# Reading an antibody interface on a bacterial nucleotidyltransferase domain

The target is a nucleotidyltransferase domain-containing protein from bacteria, a family whose members typically transfer nucleotide groups onto other molecules. The sequence may be one domain of a longer protein.

Target sequence: MNIEISKTEKAVEIIKEEIESKGLKVIKIILFGSRARGDAKEDSDWDLLVLVNKDIPLKIKKEILSNIYRKVAECEKESFEIVITSEKKFLENKNYIGTLSYEVDKEGILIWK

The binder is an antibody Fv: a heavy-chain and a light-chain variable domain, each numbered sequentially from its first residue.

Starting design: VH: QVQLQQSRAELARPGASVKMSCKASGYTFTRYYTQWVKQRPGQALEWIGYINLFLGKIKNNQKFKDKATLTADKSSSTAYMQLSSLTSDDSAVYYCAREVVLDEYWGQGTTLTVSS VL: DIVLTQSPAILSVTPGDSVSLSCRASQSIDNSLHWYQQRSHESPRLLITYTSTLQSGIPSRFSGNGSGTDFTLNINSVETEDFGMYFCQQEWYYPYTFGGGTKLEIK

Structure prediction before any mutation:
Amino acid sequence: MNIEISKTEKAVEIIKEEIESKGLKVIKIILFGSRARGDAKEDSDWDLLVLVNKDIPLKIKKEILSNIYRKVAECEKESFEIVITSEKKFLENKNYIGTLSYEVDKEGILIWK
Amino acid sequence: QVQLQQSRAELARPGASVKMSCKASGYTFTRYYTQWVKQRPGQALEWIGYINLFLGKIKNNQKFKDKATLTADKSSSTAYMQLSSLTSDDSAVYYCAREVVLDEYWGQGTTLTVSS
Amino acid sequence: DIVLTQSPAILSVTPGDSVSLSCRASQSIDNSLHWYQQRSHESPRLLITYTSTLQSGIPSRFSGNGSGTDFTLNINSVETEDFGMYFCQQEWYYPYTFGGGTKLEIK
Repeated sequence: MNIEISKTEKAVEIIKEEIESKGLKVIKIILFGSRARGDAKEDSDWDLLVLVNKDIPLKIKKEILSNIYRKVAECEKESFEIVITSEKKFLENKNYIGTLSYEVDKEGILIWK
Repeated sequence: QVQLQQSRAELARPGASVKMSCKASGYTFTRYYTQWVKQRPGQALEWIGYINLFLGKIKNNQKFKDKATLTADKSSSTAYMQLSSLTSDDSAVYYCAREVVLDEYWGQGTTLTVSS
Repeated sequence: DIVLTQSPAILSVTPGDSVSLSCRASQSIDNSLHWYQQRSHESPRLLITYTSTLQSGIPSRFSGNGSGTDFTLNINSVETEDFGMYFCQQEWYYPYTFGGGTKLEIK
């Protein structure tokens, strides 16, 4: 299976910069959804789960995401869906069927660490 | 059933090279990083590096950059580590492991003995 | 490289005792400290990630705390299967490094 993950490189840089500017560490970035399954169409979103080392207050998470989406839109033609969660919350949820964490744990592709 | 099966124990002479293997099953090998770790008897673990076949990336501990060469074969789902210019300091158990957070799985280890 | 100093080197206890194992980093690693258990002739077993996150299948008598440079693994009411080696590991800076270990042994 060949996935054009080079199309995510600029978004990954932006994600790391914005999160780390808030004193957090990006642990992993995981591709999921149709692009990870191999059934994506040309216009399908790139679904990225970003694991961070600590829980993020909701206000800070919203600020980070707003900045990421703005900067990605300025320099990328690809459509991205970005979810940020802590490693702790990921582990708490990954065994519950129907959660995003469960789906990512089963079928995600680790694209940055 | 995630499983990492490592190659059998090795006996080697100083100056030689050995190549050990780590065969993966129960998961999509190319979607995860494989790490290598060294443990001398009674000593702490040392991180050697990792390889990610999907991204074509290799990262090595600088201490092992000229000692350990990490490769992999996608068709056989096998990671390899070659150790060169062996000395008695290379005598250790070597582990391969699949990444922390997405469930960490360890191979059973390969013992290398270097003796004159 | 980040040096992790574990103390004590050996900790002798009776089953049922509660213990704390120390890991000190040579510089701040925020919360990027993991704890491993290794029993004789076994591969390492991951217990706790990022200071305090208990891994799946690990008994709740294990817990961790700390930040920056000082970290602690706690074992509440030690059981016989808990004896063995305990290592800390940091993943804040490359290269990743491990502590020298604490041996938990029966008194």

The structures and the outcomes here are all computed; nothing has been measured. The starting design sits uncertainly, because modelling gives it no placement on the target that can be trusted. Its contacts therefore can't be read yet. Each trial below mutates the template, meaning the best design so far, and a mutation is carried forward only if the predicted binding improves.

## The third heavy-chain loop and the second light-chain loop

Heavy-chain V101 lies in the third heavy-chain loop. What happens with V101->I, which adds a little greasy bulk? The modelled interaction gets stronger, and I101 joins the template. The complex now has a readable pose: the backbone of I101 hydrogen-bonds to target K28, while its side chain rests against target I30 and F90. The larger hydrophobic side chain probably suits these greasy neighbors better.

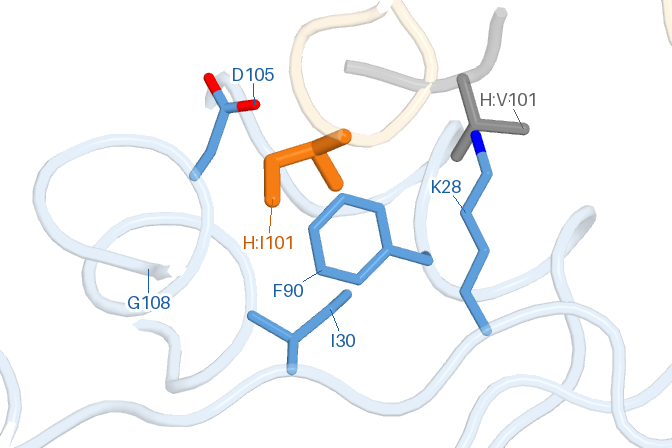
Heavy-chain V101->I near target K28, I30 and F90, with the old side chain gray, the new one orange and the target blue; the old binder is laid onto the new pose. Throughout, dashed lines are the polar contacts of just the one model drawn; some don't hold up in repeat predictions, and the text doesn't count them.

Light-chain T53, in the second light-chain loop, touches target L91 on a helix. How does T53->H fare there? The modelled interaction gets weaker, and the template keeps T53. The pose is no longer reliable, so H53 has no contacts to interpret. Histidine's larger ring may simply fit less well than compact threonine.

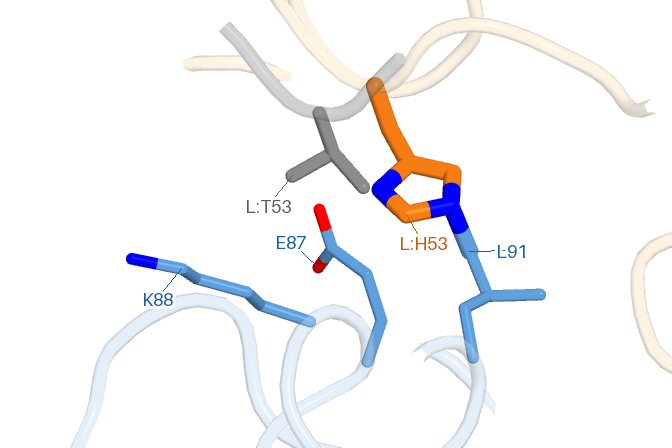
Light-chain T53->H near target E87, K88 and L91.

## The first heavy-chain loop, with the third light-chain loop

Heavy-chain R31 sits in the first heavy-chain loop, lightly touching target M1, E107, I109 and L110. Does R31->K, which keeps the positive charge, matter? The modelled interaction stays about level, so R31 remains. K31 hydrogen-bonds to the backbone of target K106 and lies against E107, G108 and I109, and heavy-chain Y50 gains a hydrogen bond to the backbone of K113. Like charge for like charge plausibly explains the small effect.

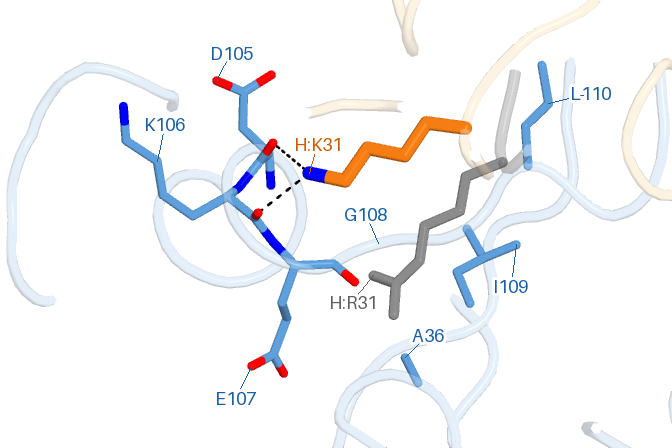
Heavy-chain R31->K near target K106, E107, G108 and I109.

Next door, heavy-chain Y32 only grazes target G108. What does Y32->F change by removing the hydroxyl? Almost nothing: the modelled interaction is about as strong as before, and Y32 stays. F32 has no steady contact with the target, though Y50 again gains its bond to the K113 backbone. A residue so lightly engaged probably has little to lose.

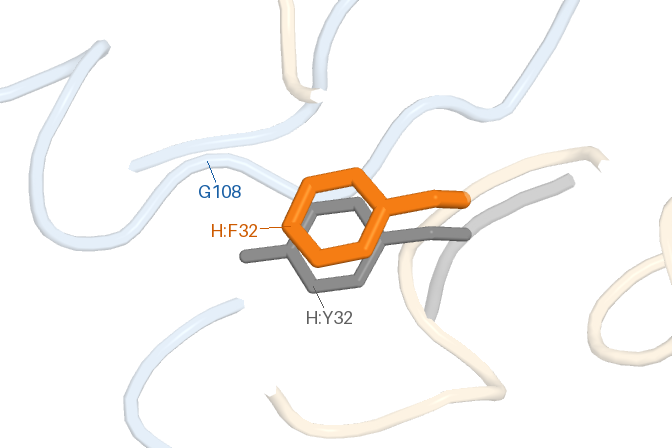
Heavy-chain Y32->F near target G108.

Heavy-chain Y33 is better placed, lying against target L110 on a strand and K113 near the chain's end. Can Y33->T hold that spot? The modelled interaction gets far weaker, the pose becomes unreliable, and Y33 stays. Threonine is smaller and more polar, so it likely offers too little hydrophobic surface here.

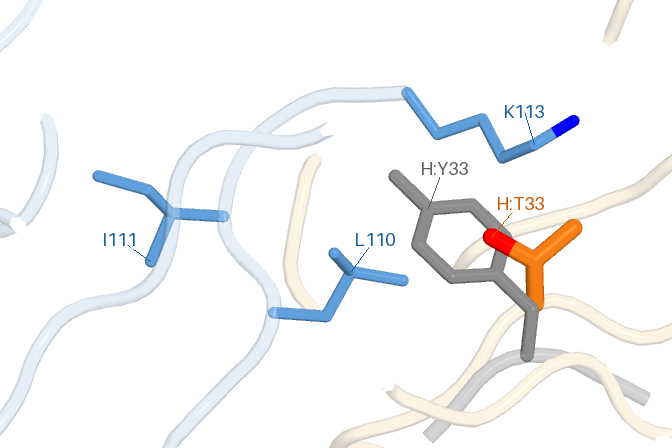
Heavy-chain Y33->T near target L110, I111 and K113.

Now three mutations arrive together: heavy-chain R31->K + light-chain E91->D + light-chain W92->L. In the template, E91 and W92 sit in the third light-chain loop, E91 lightly touching target K25 and K113, and W92 lying on K25. What does the set do? It makes the modelled interaction far weaker, with no dependable pose, and is dropped. R31->K alone was about neutral, so the loss probably involves the light-chain changes, but nothing separates E91->D from W92->L.

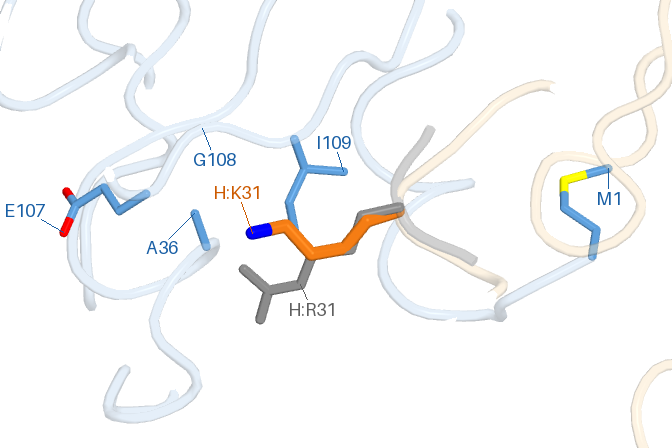
Heavy-chain R31->K, from the three-mutation set, near target M1, A36, E107, G108 and I109.

Another set combines heavy-chain R31->M + heavy-chain Y32->R + light-chain W92->Y. It removes one positive charge, adds another next door, and exchanges one aromatic ring for a smaller one. Does the interface tolerate it? No: the modelled interaction again becomes far weaker, the pose can't be trusted, and the template is unchanged. Any of the three could be responsible, alone or in combination.

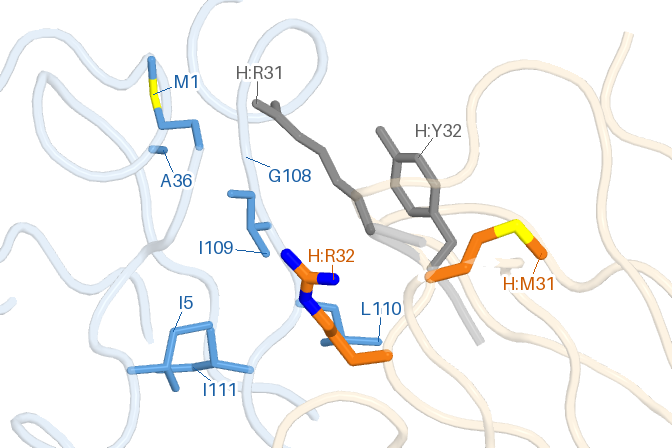
Heavy-chain R31->M and Y32->R near target M1, A36, G108, I109 and L110.

## Across the three heavy-chain loops

The next trial spans all three loops: heavy-chain Y33->L + F54->Y + V100->G. Before it, Y33 touches target L110 and K113, F54 touches I5 and I109, and V100 has no steady contact. What comes of changing them together? A stronger modelled interaction, and all three enter the template. L33 keeps its contact with L110. Y54 hydrogen-bonds to N2 and spreads over N2, I5, L31, I109 and I111. The backbone of G100 bonds to K28. Elsewhere, heavy-chain N52 gains a hydrogen bond to the backbone of L110, I101 reaches V104, and light-chain Y96 reaches K113. The wider contact of Y54 is a plausible contributor, but the three aren't separated.

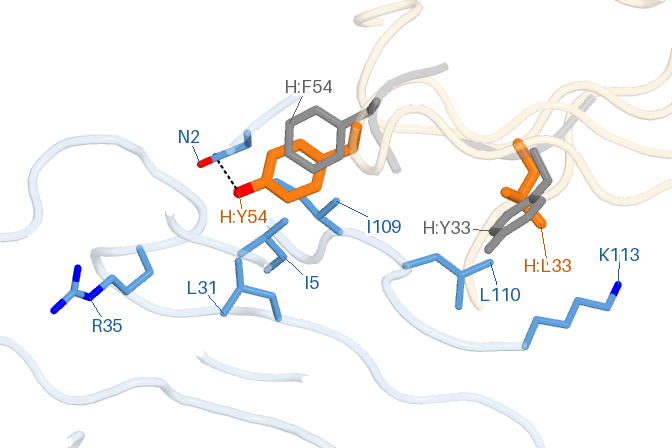
Heavy-chain Y33->L and F54->Y near target N2, I5, L31, I109, L110 and K113.

## The first heavy-chain loop facing the light chain

In this template, heavy-chain R31 hydrogen-bonds to the backbone of target A36 and E107 and lies on I109. Light-chain T53 lightly touches E87, K88 and L91, and light-chain Y96 lies on K113. What follows from heavy-chain R31->K + light-chain T53->H + light-chain Y96->F? The modelled interaction weakens, and none is kept. K31 retains I109 but loses the backbone bonds, H53 settles on L91, and F96 stays on K113. Y54 also loses N2 and I5. The set alone can't say which change costs most.

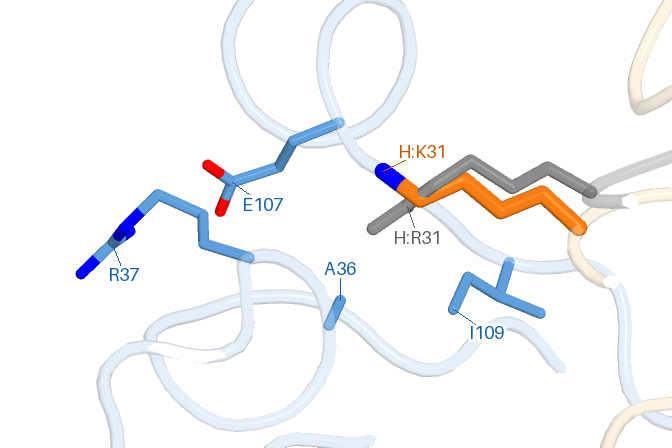
Heavy-chain R31->K, from the three-mutation set, near target A36, R37, E107 and I109.

What if light-chain T53->H is made by itself? The modelled interaction is weaker here too, so T53 stays. H53 actually lies more firmly on target K88 and L91, yet N52 loses its bond to the L110 backbone and Y54 its bond to N2. More local contact evidently isn't enough; the bulkier ring may disturb the fit around it.

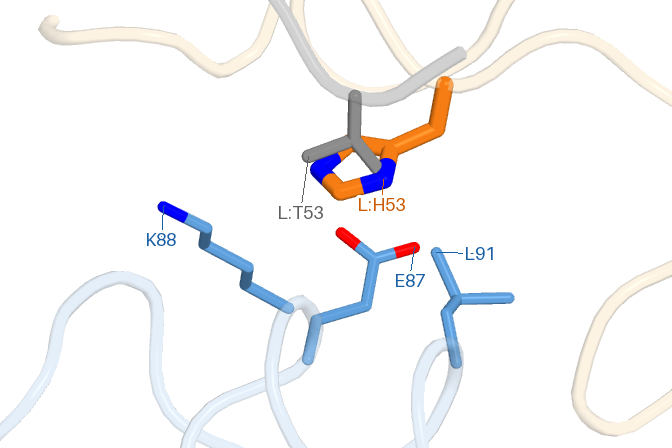
Light-chain T53->H near target E87, K88 and L91.

And heavy-chain R31->K by itself? It leaves the modelled interaction about where it was, and R31 stays. K31 keeps I109 without the bonds to the backbone of A36 and E107, and light-chain N31 loses some contact with N53. The shared positive charge may again be why so little changes. Together, these two single mutations suggest that T53->H accounts for at least part of the preceding set's loss.

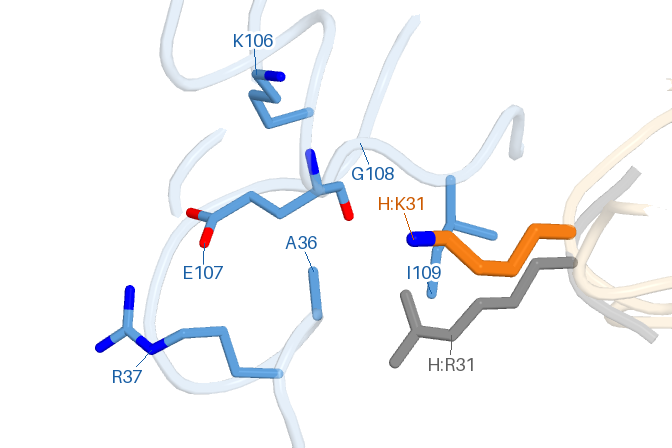
Heavy-chain R31->K near target A36, K106, E107, G108 and I109.

## The light-chain loops and the hydrophobic pocket

Light-chain N31, in the first light-chain loop, hydrogen-bonds to both the side chain and the backbone of target N53. Can N31->S do the same work? The modelled interaction gets weaker, and N31 stays. S31 has no steady contact, probably because its side chain is shorter and lacks the amide. Contacts with N2 and K28 made by heavy-chain Y54, E99 and G100 disappear as well.

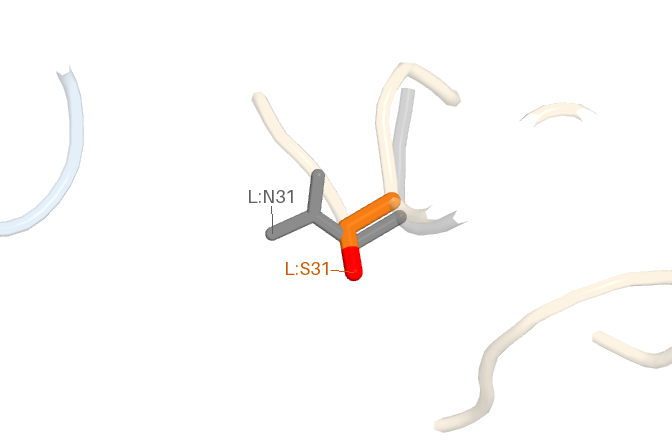
Light-chain N31->S, with the old binder laid onto the new pose; no target residue is close enough to be drawn.

Heavy-chain I101 now nestles among target I30, F90 and V104, light-chain Y50 touches I27, N53 and E87, and T53 sits close by. What does heavy-chain I101->D + light-chain Y50->N + light-chain T53->Y do? The modelled interaction becomes far weaker, no reliable pose remains, and the template stands. A negative charge among greasy residues is a likely problem, but the share of each mutation is unknown.

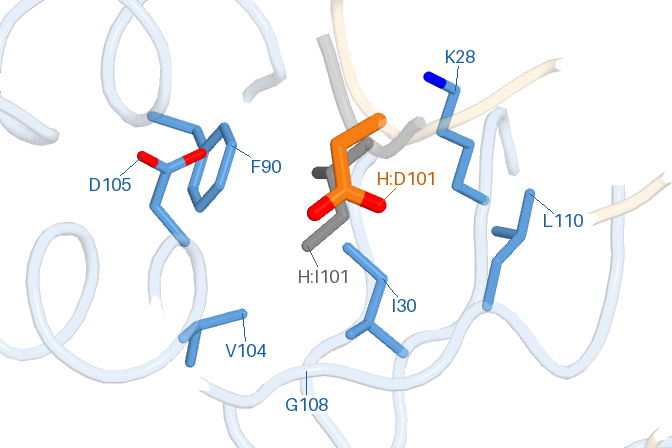
Heavy-chain I101->D, from the three-mutation set, near target K28, I30, F90 and V104.

## The second heavy-chain loop

Heavy-chain Y54 covers target N2, I5, L31, I109 and I111. How much of that survives Y54->T? T54 reaches only I5 and I109, and the modelled interaction gets weaker, so Y54 stays. The smaller side chain, without an aromatic ring, probably covers too little hydrophobic surface.

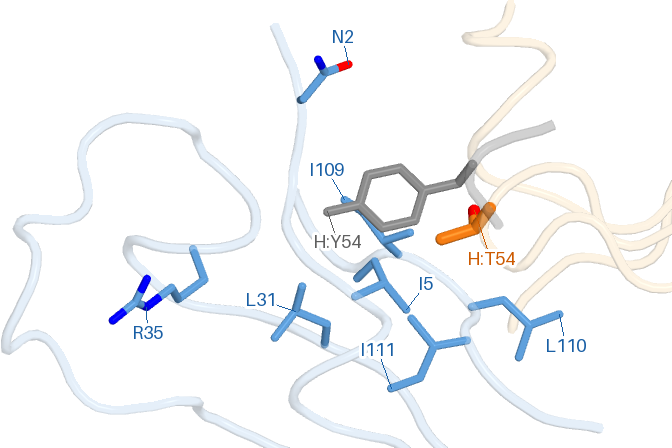
Heavy-chain Y54->T near target N2, I5, L31, I109 and I111.

Heavy-chain N52 hydrogen-bonds to the backbone of target L110. Does N52->D, similar in size but negatively charged, serve as well? With it the modelled interaction weakens, and N52 is retained. D52 only skims L110 and I111, while Y54 loses N2 and light-chain Y96 loses K113. Replacing the neutral amide with a charged group probably spoils the bond to the strand.

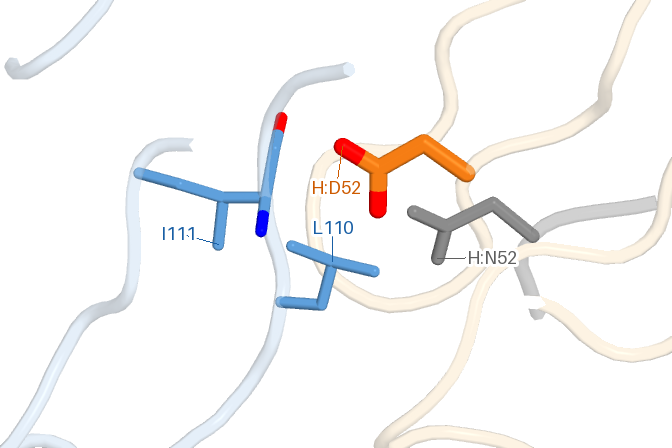
Heavy-chain N52->D near target L110 and I111.

## The edge of the first heavy-chain loop

Heavy-chain T30 has no steady contact with the target. Could T30->I, polar to greasy, still matter? The modelled interaction gets stronger, and I30 enters the template. Yet I30 makes no steady contact either, and heavy-chain L102 loses K94. The contacts don't explain this gain.

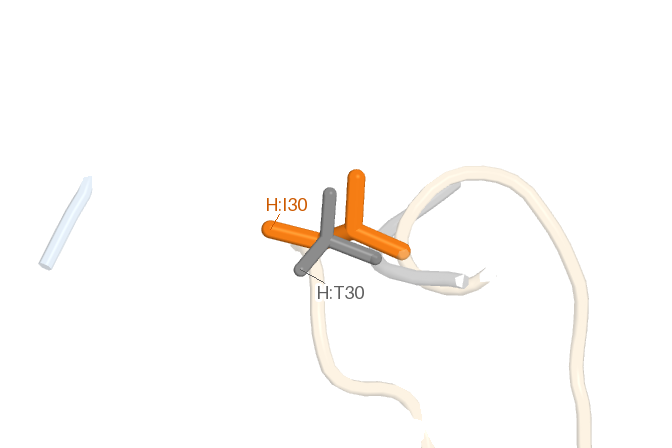
Heavy-chain T30->I; no target residue is close enough to be drawn.

## The first and third light-chain loops

Light-chain S32 has no steady target contact, while light-chain Y96 lies on target K113. What does S32->V + Y96->F bring? Another stronger modelled interaction, and both join the template. V32 now touches K25 and N53, and F96 stays on K113. Heavy-chain N52 moves its bond from the backbone of L110 to that of I111, and R31 pairs backbone to backbone with L110. Y54 loses N2 and I5. V32's new hydrophobic contact may help, but the pair isn't separated.

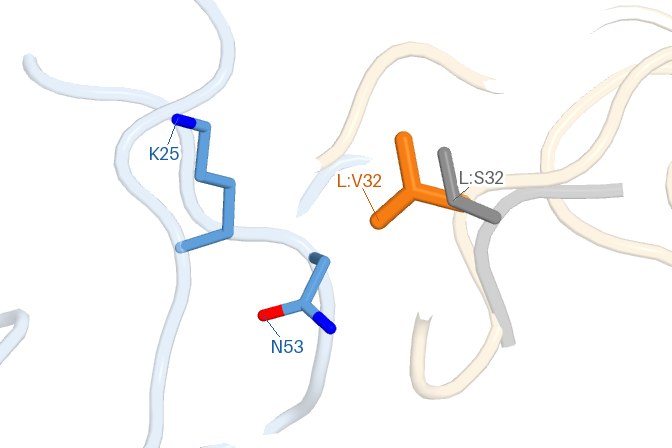
Light-chain S32->V near target K25 and N53.

## The finished interface

The last template is the best design overall, with a confident modelled pose and far stronger predicted binding than the starting design. It carries heavy-chain T30->I, Y33->L, F54->Y, V100->G and V101->I, plus light-chain S32->V and Y96->F.

Final design: VH: QVQLQQSRAELARPGASVKMSCKASGYTFIRYLTQWVKQRPGQALEWIGYINLYLGKIKNNQKFKDKATLTADKSSSTAYMQLSSLTSDDSAVYYCAREGILDEYWGQGTTLTVSS VL: DIVLTQSPAILSVTPGDSVSLSCRASQSIDNVLHWYQQRSHESPRLLITYTSTLQSGIPSRFSGNGSGTDFTLNINSVETEDFGMYFCQQEWYYPFTFGGGTKLEIK

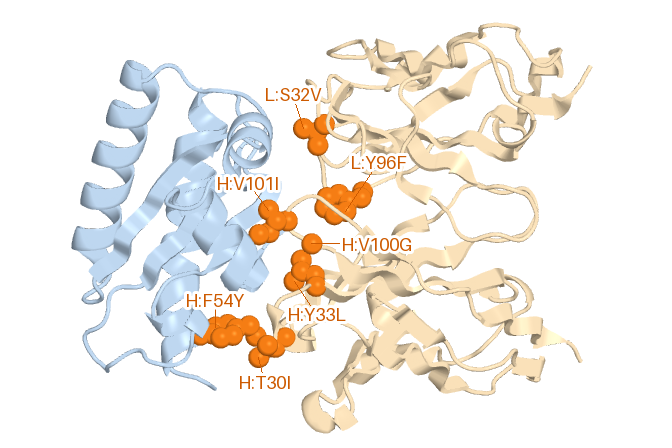
The whole final complex, with the target pale blue, the binder pale orange, and side chains that differ from the start as orange spheres.

## What this target wants from a binder

The predictions favor a greasy heavy-chain center. Isoleucine at 101 suits the pocket of I30, F90 and V104 better than valine; aspartate appears only in a failing set. Position 33 wants a sizable hydrophobic or aromatic side chain, not threonine. Position 54 favors tyrosine over threonine, for broad cover of L31, I109 and I111; its bond to N2 seems dispensable.

Around that center, polar side chains should match the target's backbone and charges. Asparagine is preferred to aspartate at heavy-chain 52 and to serine at light-chain 31. Heavy-chain 31 accepts arginine or lysine, and 32 accepts tyrosine or phenylalanine. Heavy-chain E99 pairs with K28 and K113, light-chain E91 with K113, and heavy-chain K57 with E9, though no trial tests these charges singly.

On the light chain, compact threonine at 53 is favored over histidine. An aromatic residue at 96 keeps K113 covered, and valine at 32 looks promising, though only alongside F96. W92, against L24 and K25, is best left alone: its replacements appear only in losing sets. Isoleucine at heavy-chain 30 is favored too, for reasons the contacts leave open.